Mutating a nanobody against a PqqD family protein

The target, a PqqD family protein from Paracoccaceae: MSKNKFEVPSESIVHEEFDGDLVILNLETGQYFGLNLTASLIWNALMQGASADSLASINGISSTLQSFITRLVDLGLVVETTSPGTQPDPVLKKSLEDASAAPDLEIYDDLSDLILADPIHDVDNAEGWPKMPGQS

The starting nanobody: QVQLQESGGGLVQAGGSLRLSCAASGSTSDPFMEGWYRQAPGKQRELVAAILFGGFSAYANSVKGRFTISRDNAANTVYLQMNSLKPEDTAVYYCNVGETFDRSSGNNYWGQGTQVTVSS

Structure prediction before any mutation:
Amino acid sequence: MSKNKFEVPSESIVHEEFDGDLVILNLETGQYFGLNLTASLIWNALMQGASADSLASINGISSTLQSFITRLVDLGLVVETTSPGTQPDPVLKKSLEDASAAPDLEIYDDLSDLILADPIHDVDNAEGWPKMPGQS
Amino acid sequence: QVQLQESGGGLVQAGGSLRLSCAASGSTSDPFMEGWYRQAPGKQRELVAAILFGGFSAYANSVKGRFTISRDNAANTVYLQMNSLKPEDTAVYYCNVGETFDRSSGNNYWGQGTQVTVSS
Repeated sequence: MSKNKFEVPSESIVHEEFDGDLVILNLETGQYFGLNLTASLIWNALMQGASADSLASINGISSTLQSFITRLVDLGLVVETTSPGTQPDPVLKKSLEDASAAPDLEIYDDLSDLILADPIHDVDNAEGWPKMPGQS
Repeated sequence: QVQLQESGGGLVQAGGSLRLSCAASGSTSDPFMEGWYRQAPGKQRELVAAILFGGFSAYANSVKGRFTISRDNAANTVYLQMNSLKPEDTAVYYCNVGETFDRSSGNNYWGQGTQVTVSS
């Protein structure tokens, strides 16, 4: 398991929580990805700087974690850095311990023609990307 | 269950404008997608414009710069402002709401459609 942090490879990888699940959009390919709860928790841990080896000790995901992270890398959603990773936030770690399903994601491309045809470069900050709940 | 009601279609001269409305009832949350499709006689239905993730607007190349999609949260209504209309825009326009990102599910709702006819 990697001891290093992961990060998104560019500003083209954006995410938002939708209906309790994480949705990731790749603006370069026009694909979007729906992550189940376990996958969403792993993603959040990686974005907070957790290393893969720090997550590997969590019994609920220890057998599936490496294949899932490899899948994220293969899809171009994250890249491994050279910086040392950290332990996950304790609340997030507890949530992962309680998770009952293997991490999974689904790939969708039915909107790619629209996403690729109208790059989001001229969206200003007033009505831009979806915000955290409660953002007005 | 979400129910969708389109309005605002009709006959208009080329170069004119129309504003389509899609009023939703029965929805209690922000949908994953709100969009407009159109279908001309003898052609496949095509996606024209959409609001994704509650805020990201995207357009087909054929309508970019002429059509604007918007949402009025207080009225729970999605609009399609269609300017500089061309005879090629003649079609039945359908409102579509996807409640989840899983576009293959039964949570993908359609209106009955509204006819737009652009005369030259």

The site lies largely on the target's strands and loops. It mixes hydrophobic residues, such as F18, V23, L25, Y32 and the L111 to A117 stretch, with acidic ones such as E16, D19 and D21. Residues are numbered sequentially along each chain, with no antibody numbering scheme.

All structures and binding outcomes here are computed predictions, not measurements. Each candidate is made from the working design, the best so far, and compared with it. We begin with the starting nanobody, which has no reliably predicted position on the target.

F53Y probably leaves the binder holding the target about as tightly as before. It adds a hydroxyl to an aromatic ring in CDR2, but neither version docks convincingly, so there are no contacts to compare. The working design keeps F53.

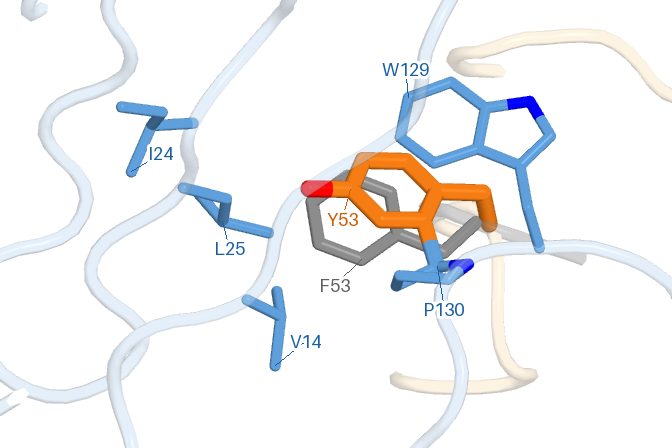
F53Y near target V14, I24 and L25, with the old binder laid onto the new pose, the old side chain gray, the new one orange and target residues blue. Here and below, any dashes link polar atoms that lie close in one sampled model; the description keeps to bonds found in a majority of the models.

Compared with the working design, L52R is predicted to give equivalent binding. This CDR2 mutation trades a hydrophobic side chain for a long, positive one. Despite the target's many acidic residues, the placement remains uncertain, and L52 stays.

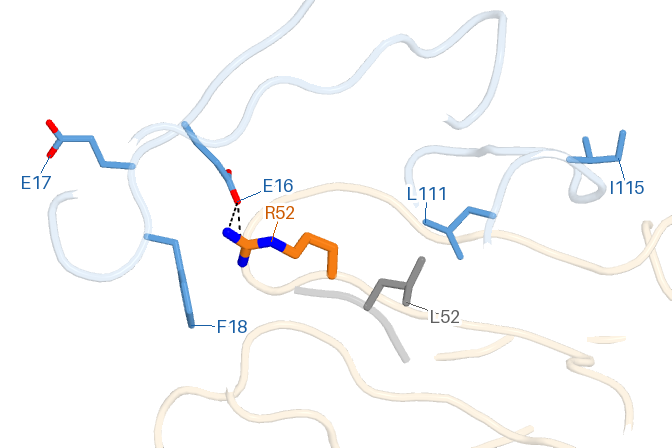
L52R with target E16, E17, F18, L111 and I115.

Swap in A58F and the nanobody ends up a stronger predicted binder. A credible complex now appears, with the new CDR2 phenylalanine resting against target L114 and L116. A large ring can cover these leucines as alanine's methyl group cannot, which plausibly anchors the binder. A58F joins the working design.

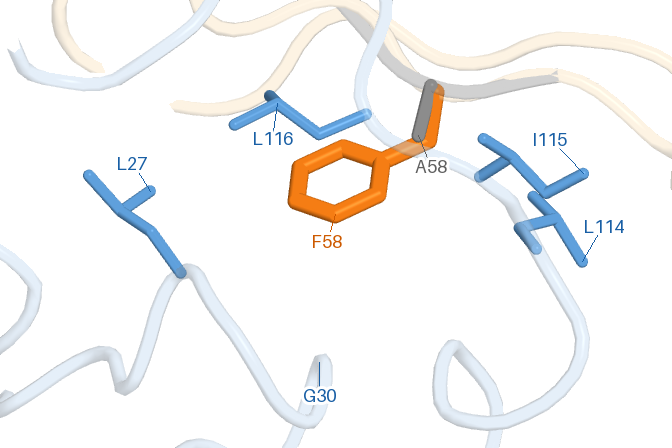
A58F with target L114, I115 and L116, the old binder laid onto the new pose.

For the T100S variant, predicted binding is on par with the working design. Neither threonine nor serine makes a lasting target contact from this CDR3 position, which may be why losing a methyl group matters little. Binder F56 also lets go of target L116, at no evident cost. T100 stays.

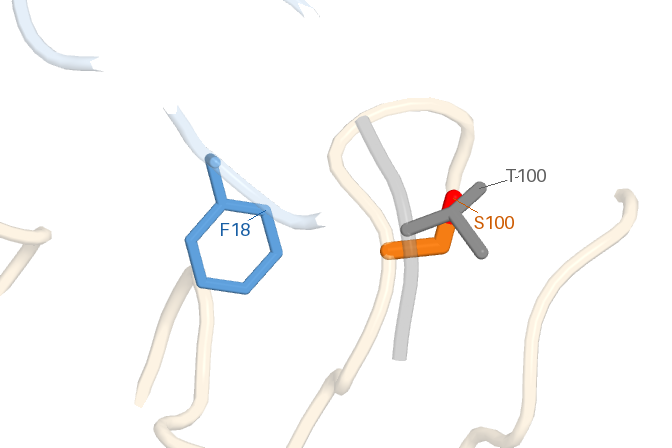
T100S beside target F18.

When F53Y is modeled on the working design that carries F58, the complex is greatly destabilized. Binder F53 lies against target E16, F18, V23 and L25, and with tyrosine there is no longer a dependable pose. The hydroxyl may lack room or a hydrogen-bond partner in this mostly greasy spot. The same mutation looked neutral earlier, probably because there was no settled interface to disrupt. F53 stays.

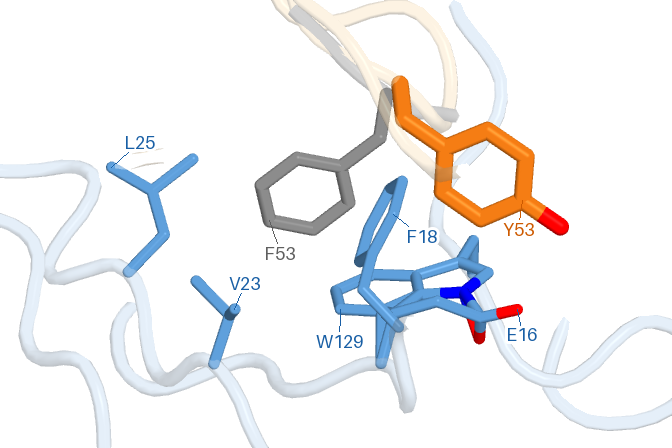
F53Y with target E16, F18, V23 and L25, the variant laid onto the earlier design's pose.

F32R probably leaves the binder holding the target far less tightly. In CDR1, binder F32 nestles against target F18, V23 and Y32, while the arginine variant has no clear docking position. A charged group is likely a poor substitute for a ring among these nonpolar surfaces. The mutation is dropped.

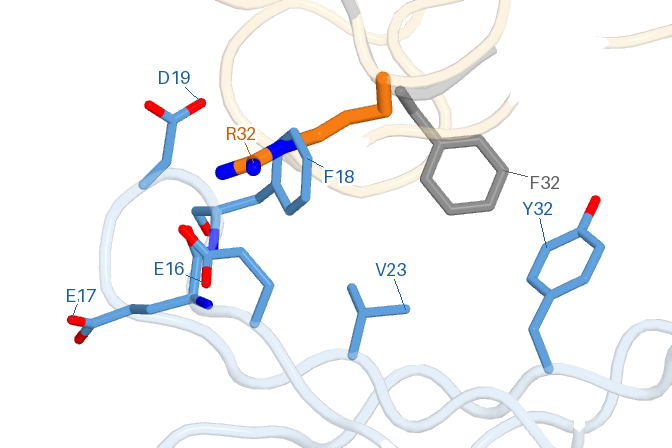
F32R with target F18, V23 and Y32, the variant laid onto the earlier design's pose.

P31N is expected to produce much the same binding as the working design. Proline and asparagine both only graze target F18, so this CDR1 position appears peripheral. Binder F58 picks up target L25 without a clear benefit, and P31 stays.

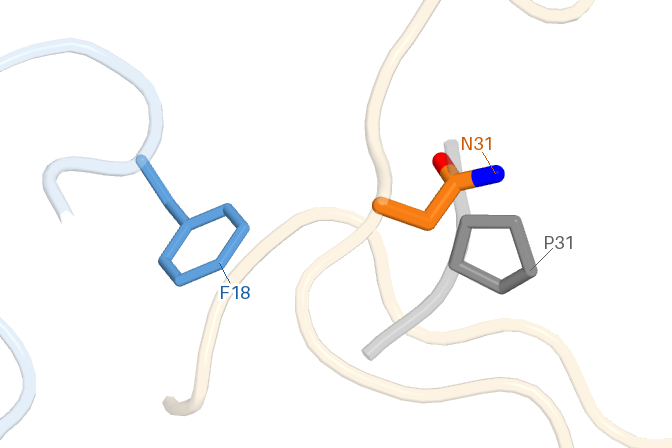
P31N beside target F18.

Swap in F58M and the modeled binding is about unchanged. Methionine keeps phenylalanine's contacts with target L114 and L116 and also reaches I115. Since both residues serve where the original alanine gave no settled complex, hydrophobic bulk seems to matter more here than aromaticity. The working design keeps F58.

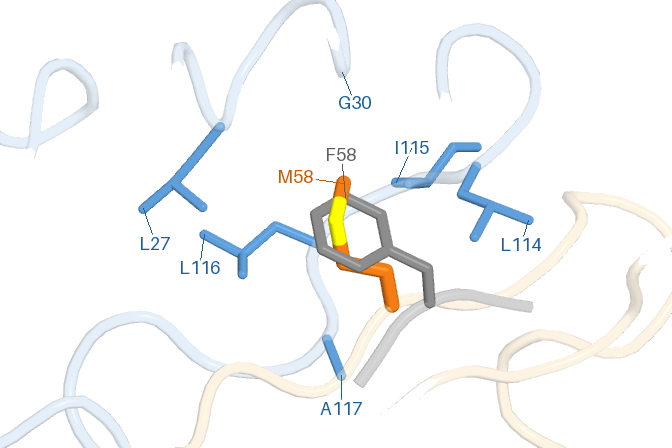
F58M with target L114, I115 and L116.

The I51F variant has weaker predicted binding than the working design. Binder I51 in CDR2 has no persistent contact with the target, yet phenylalanine here makes the docking uncertain. Contacts do not explain this, though the larger ring might disturb the nanobody's own packing beneath the loop. I51 stays.

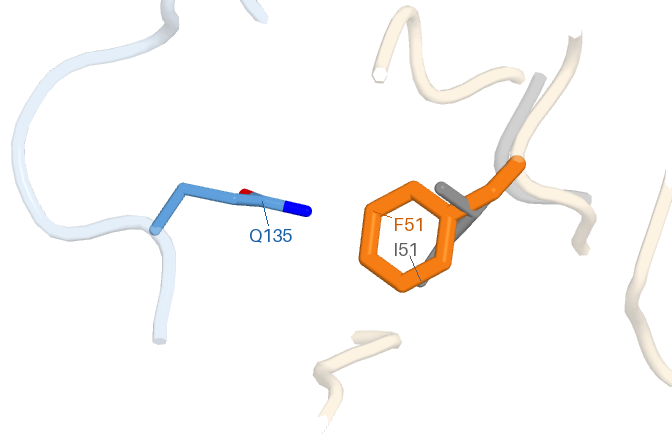
I51F with target Q135, the variant laid onto the earlier design's pose.

When F101N is modeled, the complex is severely destabilized. Binder F101 in CDR3 sits against target D21, V23, Y32, G34 and Y108. Asparagine is small and polar, probably unable to cover that broad patch, and the variant finds no reliable pose. F101 stays.

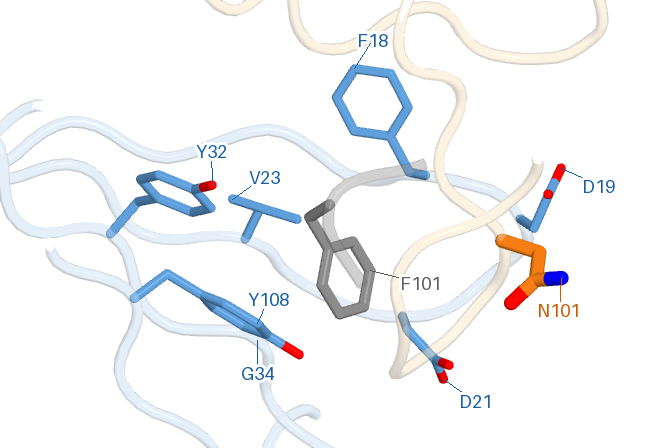
F101N with target D21, V23, Y32, G34 and Y108, the variant laid onto the earlier design's pose.

F32E probably leaves the binder with a much looser hold on the target. The ring that met target F18, V23 and Y32 becomes a carboxylate, and the defined binding position disappears. With both charges faring badly, the likely common problem is replacing a hydrophobic ring with a group that prefers water. Binder F32 stays.

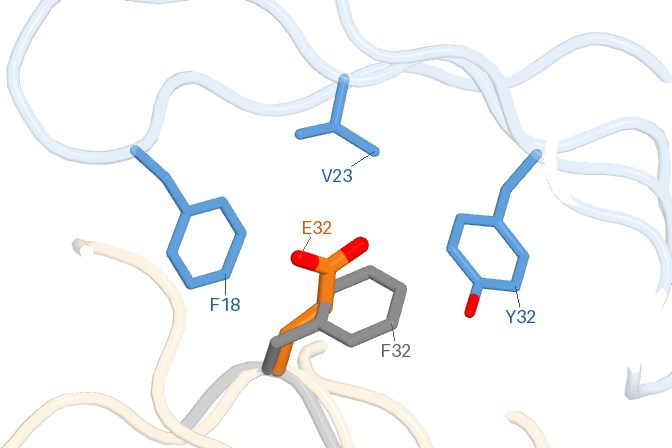
F32E with target F18, V23 and Y32, the variant laid onto the earlier design's pose.

Against the working design, L52M gives equivalent predicted binding. Leucine touches target L25 and L111, and the longer methionine keeps both while extending to target Y32. Binder F58 gains target L25 as well. The extra contact brings no clear advantage, so L52 stays.

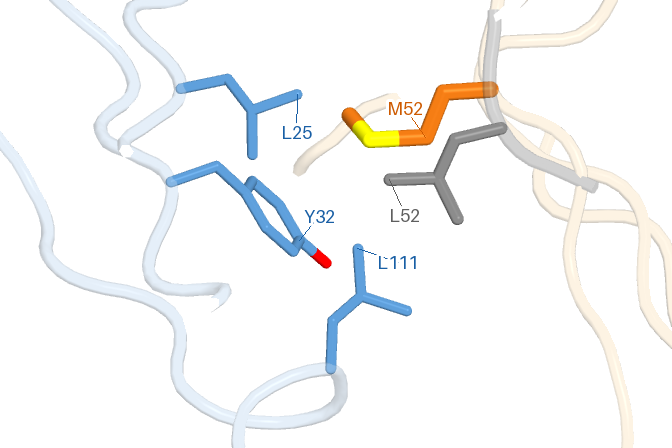
L52M with target L25, Y32 and L111.

Swap in M33P and the nanobody is predicted to bind far more weakly. Binder M33 in CDR1 leans on target L111, whereas the proline variant cannot be placed with confidence. Proline shortens the side chain and restricts the backbone right beside binder F32, and either change could be responsible. The mutation is dropped.

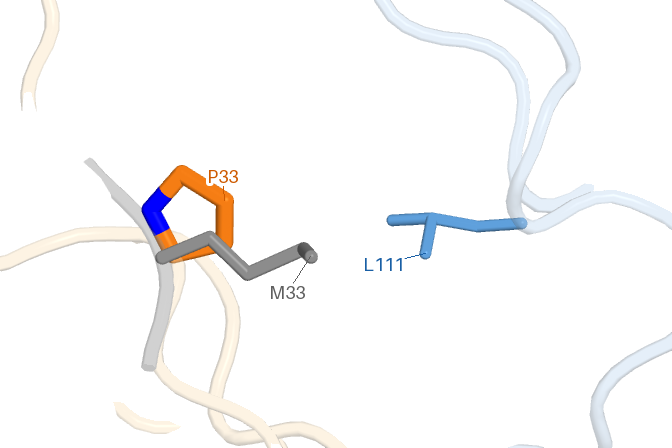
M33P with target L111, the variant laid onto the earlier design's pose.

The L52V variant shows stronger predicted binding than the working design. Valine keeps leucine's contact with target L111 but gives up L25, so the contacts alone do not account for the gain. Perhaps a compact side chain lets its neighbors, including binder F53, settle more comfortably. L52V is carried forward alongside A58F.

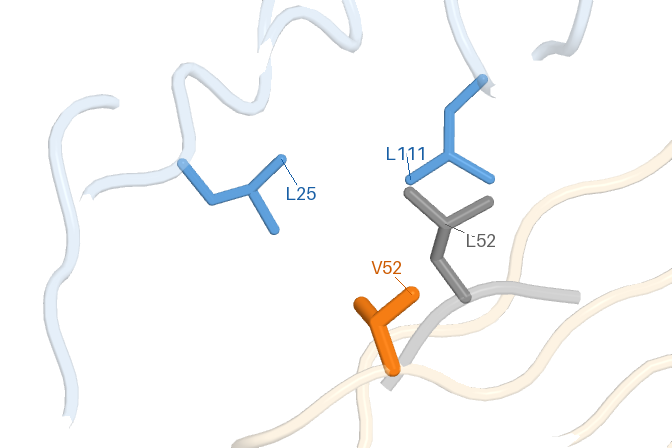
L52V with target L25 and L111.

When F101Q is modeled, the complex becomes much less stable. The phenylalanine's fit against target D21, V23, Y32, G34 and Y108 gives way to an uncertain pose. Glutamine reaches farther than asparagine but also does badly, suggesting that extra length cannot make an amide stand in for the ring. F101 stays.

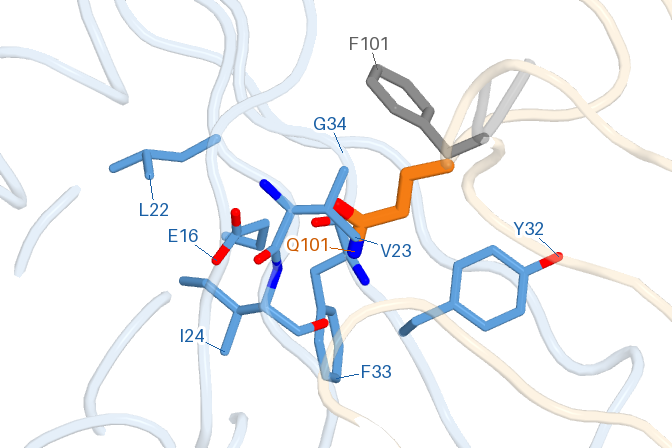
F101Q with target V23, Y32 and G34, the variant laid onto the earlier design's pose.

E99Q probably leaves binding about as tight as before. It removes a negative charge from CDR3, and glutamine, like glutamate, merely brushes target F18. The binder shifts, with its M33 gaining target Y32 and its V52 losing target L111, for no clear net change. E99 stays.

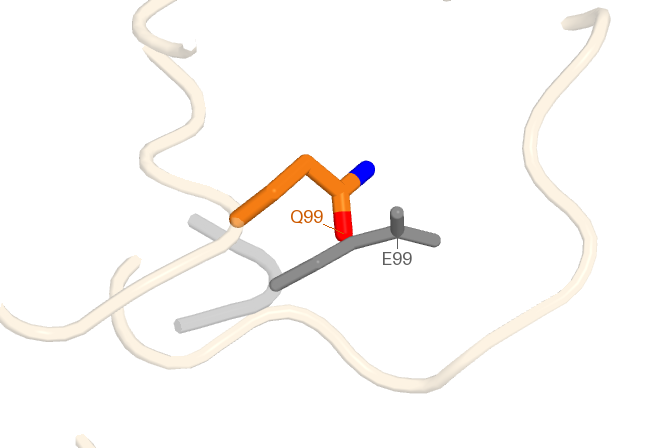
E99Q, with no target residue close enough to be drawn.

Compared with the working design, E99K produces far tighter predicted binding. Where glutamate skimmed target F18, lysine lies against target D19. The binder repositions, and its T100 now touches target D21 and forms hydrogen bonds with D21 and the backbone of target F18. Meanwhile, binder F56 loses target V14 and binder F58 loses target I115.

Because neutral glutamine did not help, removing the negative charge seems insufficient. Lysine's positive charge near the acidic D19 and D21 may draw CDR3 into a position where T100 can bond. E99K joins the working design.

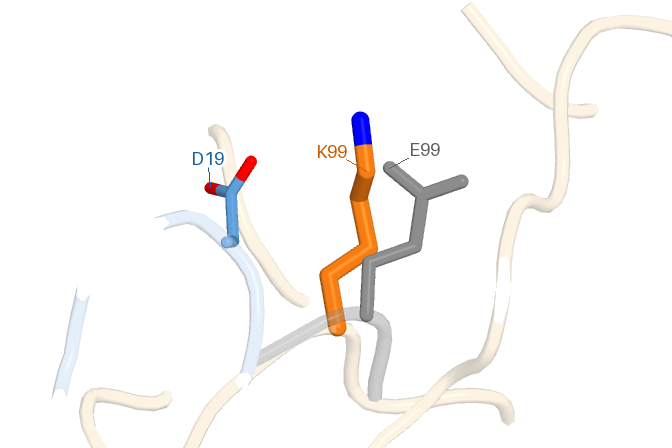
E99K with target D19, the old binder laid onto the new pose.

Swap in F101L and the result is a much weaker predicted binder. Leucine still meets target V23, Y32 and Y108, but loses phenylalanine's contacts with D21 and G34. The pose moves, and binder T100 loses its hydrogen bonds and its packing against target D21. New contacts from binder F56 to target V14 and binder F58 to target L25 do not compensate. Taken with the asparagine and glutamine results, this suggests that the ring's size and flat shape matter as well as its hydrophobicity. F101 stays.

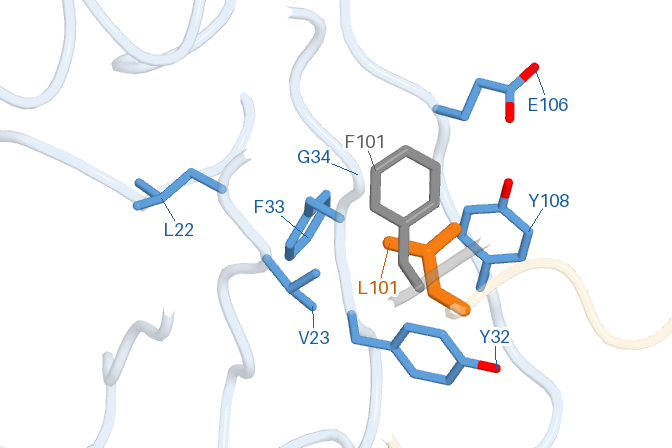
F101L with target V23, Y32, G34 and Y108.

The best design overall is A58F+L52V+E99K, which has a confidently modeled interface and is predicted to bind far better than the starting nanobody.

Its sequence: QVQLQESGGGLVQAGGSLRLSCAASGSTSDPFMEGWYRQAPGKQRELVAAIVFGGFSFYANSVKGRFTISRDNAANTVYLQMNSLKPEDTAVYYCNVGKTFDRSSGNNYWGQGTQVTVSS

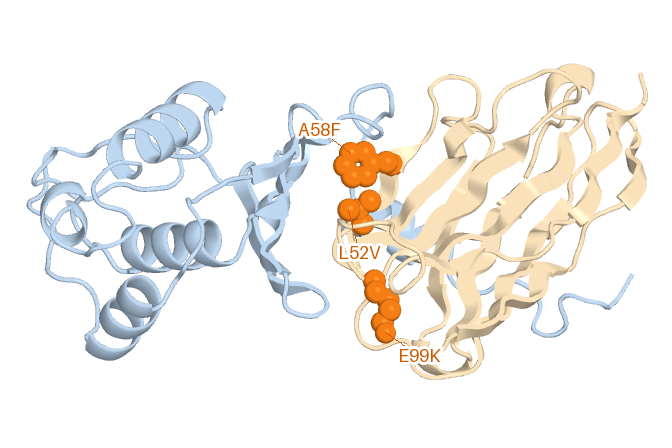
The final complex, with the target pale blue, the binder pale orange and the side chains that differ from the start shown as orange spheres.

For this target, the predictions favor a core of phenylalanines at binder positions 32, 53 and 101. Each touches target V23, with F32 also covering target F18 and Y32, F53 reaching V14 through E16 as well as F18 and L25, and F101 spanning D21, Y32, G34 and Y108.

Along the target's L111 to A117 stretch, they favor a bulky hydrophobic residue at binder position 58, either phenylalanine or methionine, and a compact valine at 52. Binder M33, L47, F56, N61 and K64 add packing here, while the backbones of binder S57 and Y59 hydrogen-bond to target A117 and I115, respectively. Of these supporting residues, only M33 was mutated.

At the acidic edge around target D19 and D21, the predictions favor lysine at binder position 99, with T100 beside it supplying hydrogen bonds. Serine at 100 was tried only before those bonds appeared, so its earlier neutrality may not carry over.

In the binder, they argue against either charge at 32, tyrosine at 53, amides or leucine at 101, proline at 33 and phenylalanine at 51. Nor do they reward contact for its own sake: methionine at 52 touches more of the target, yet valine gives the stronger predicted binding.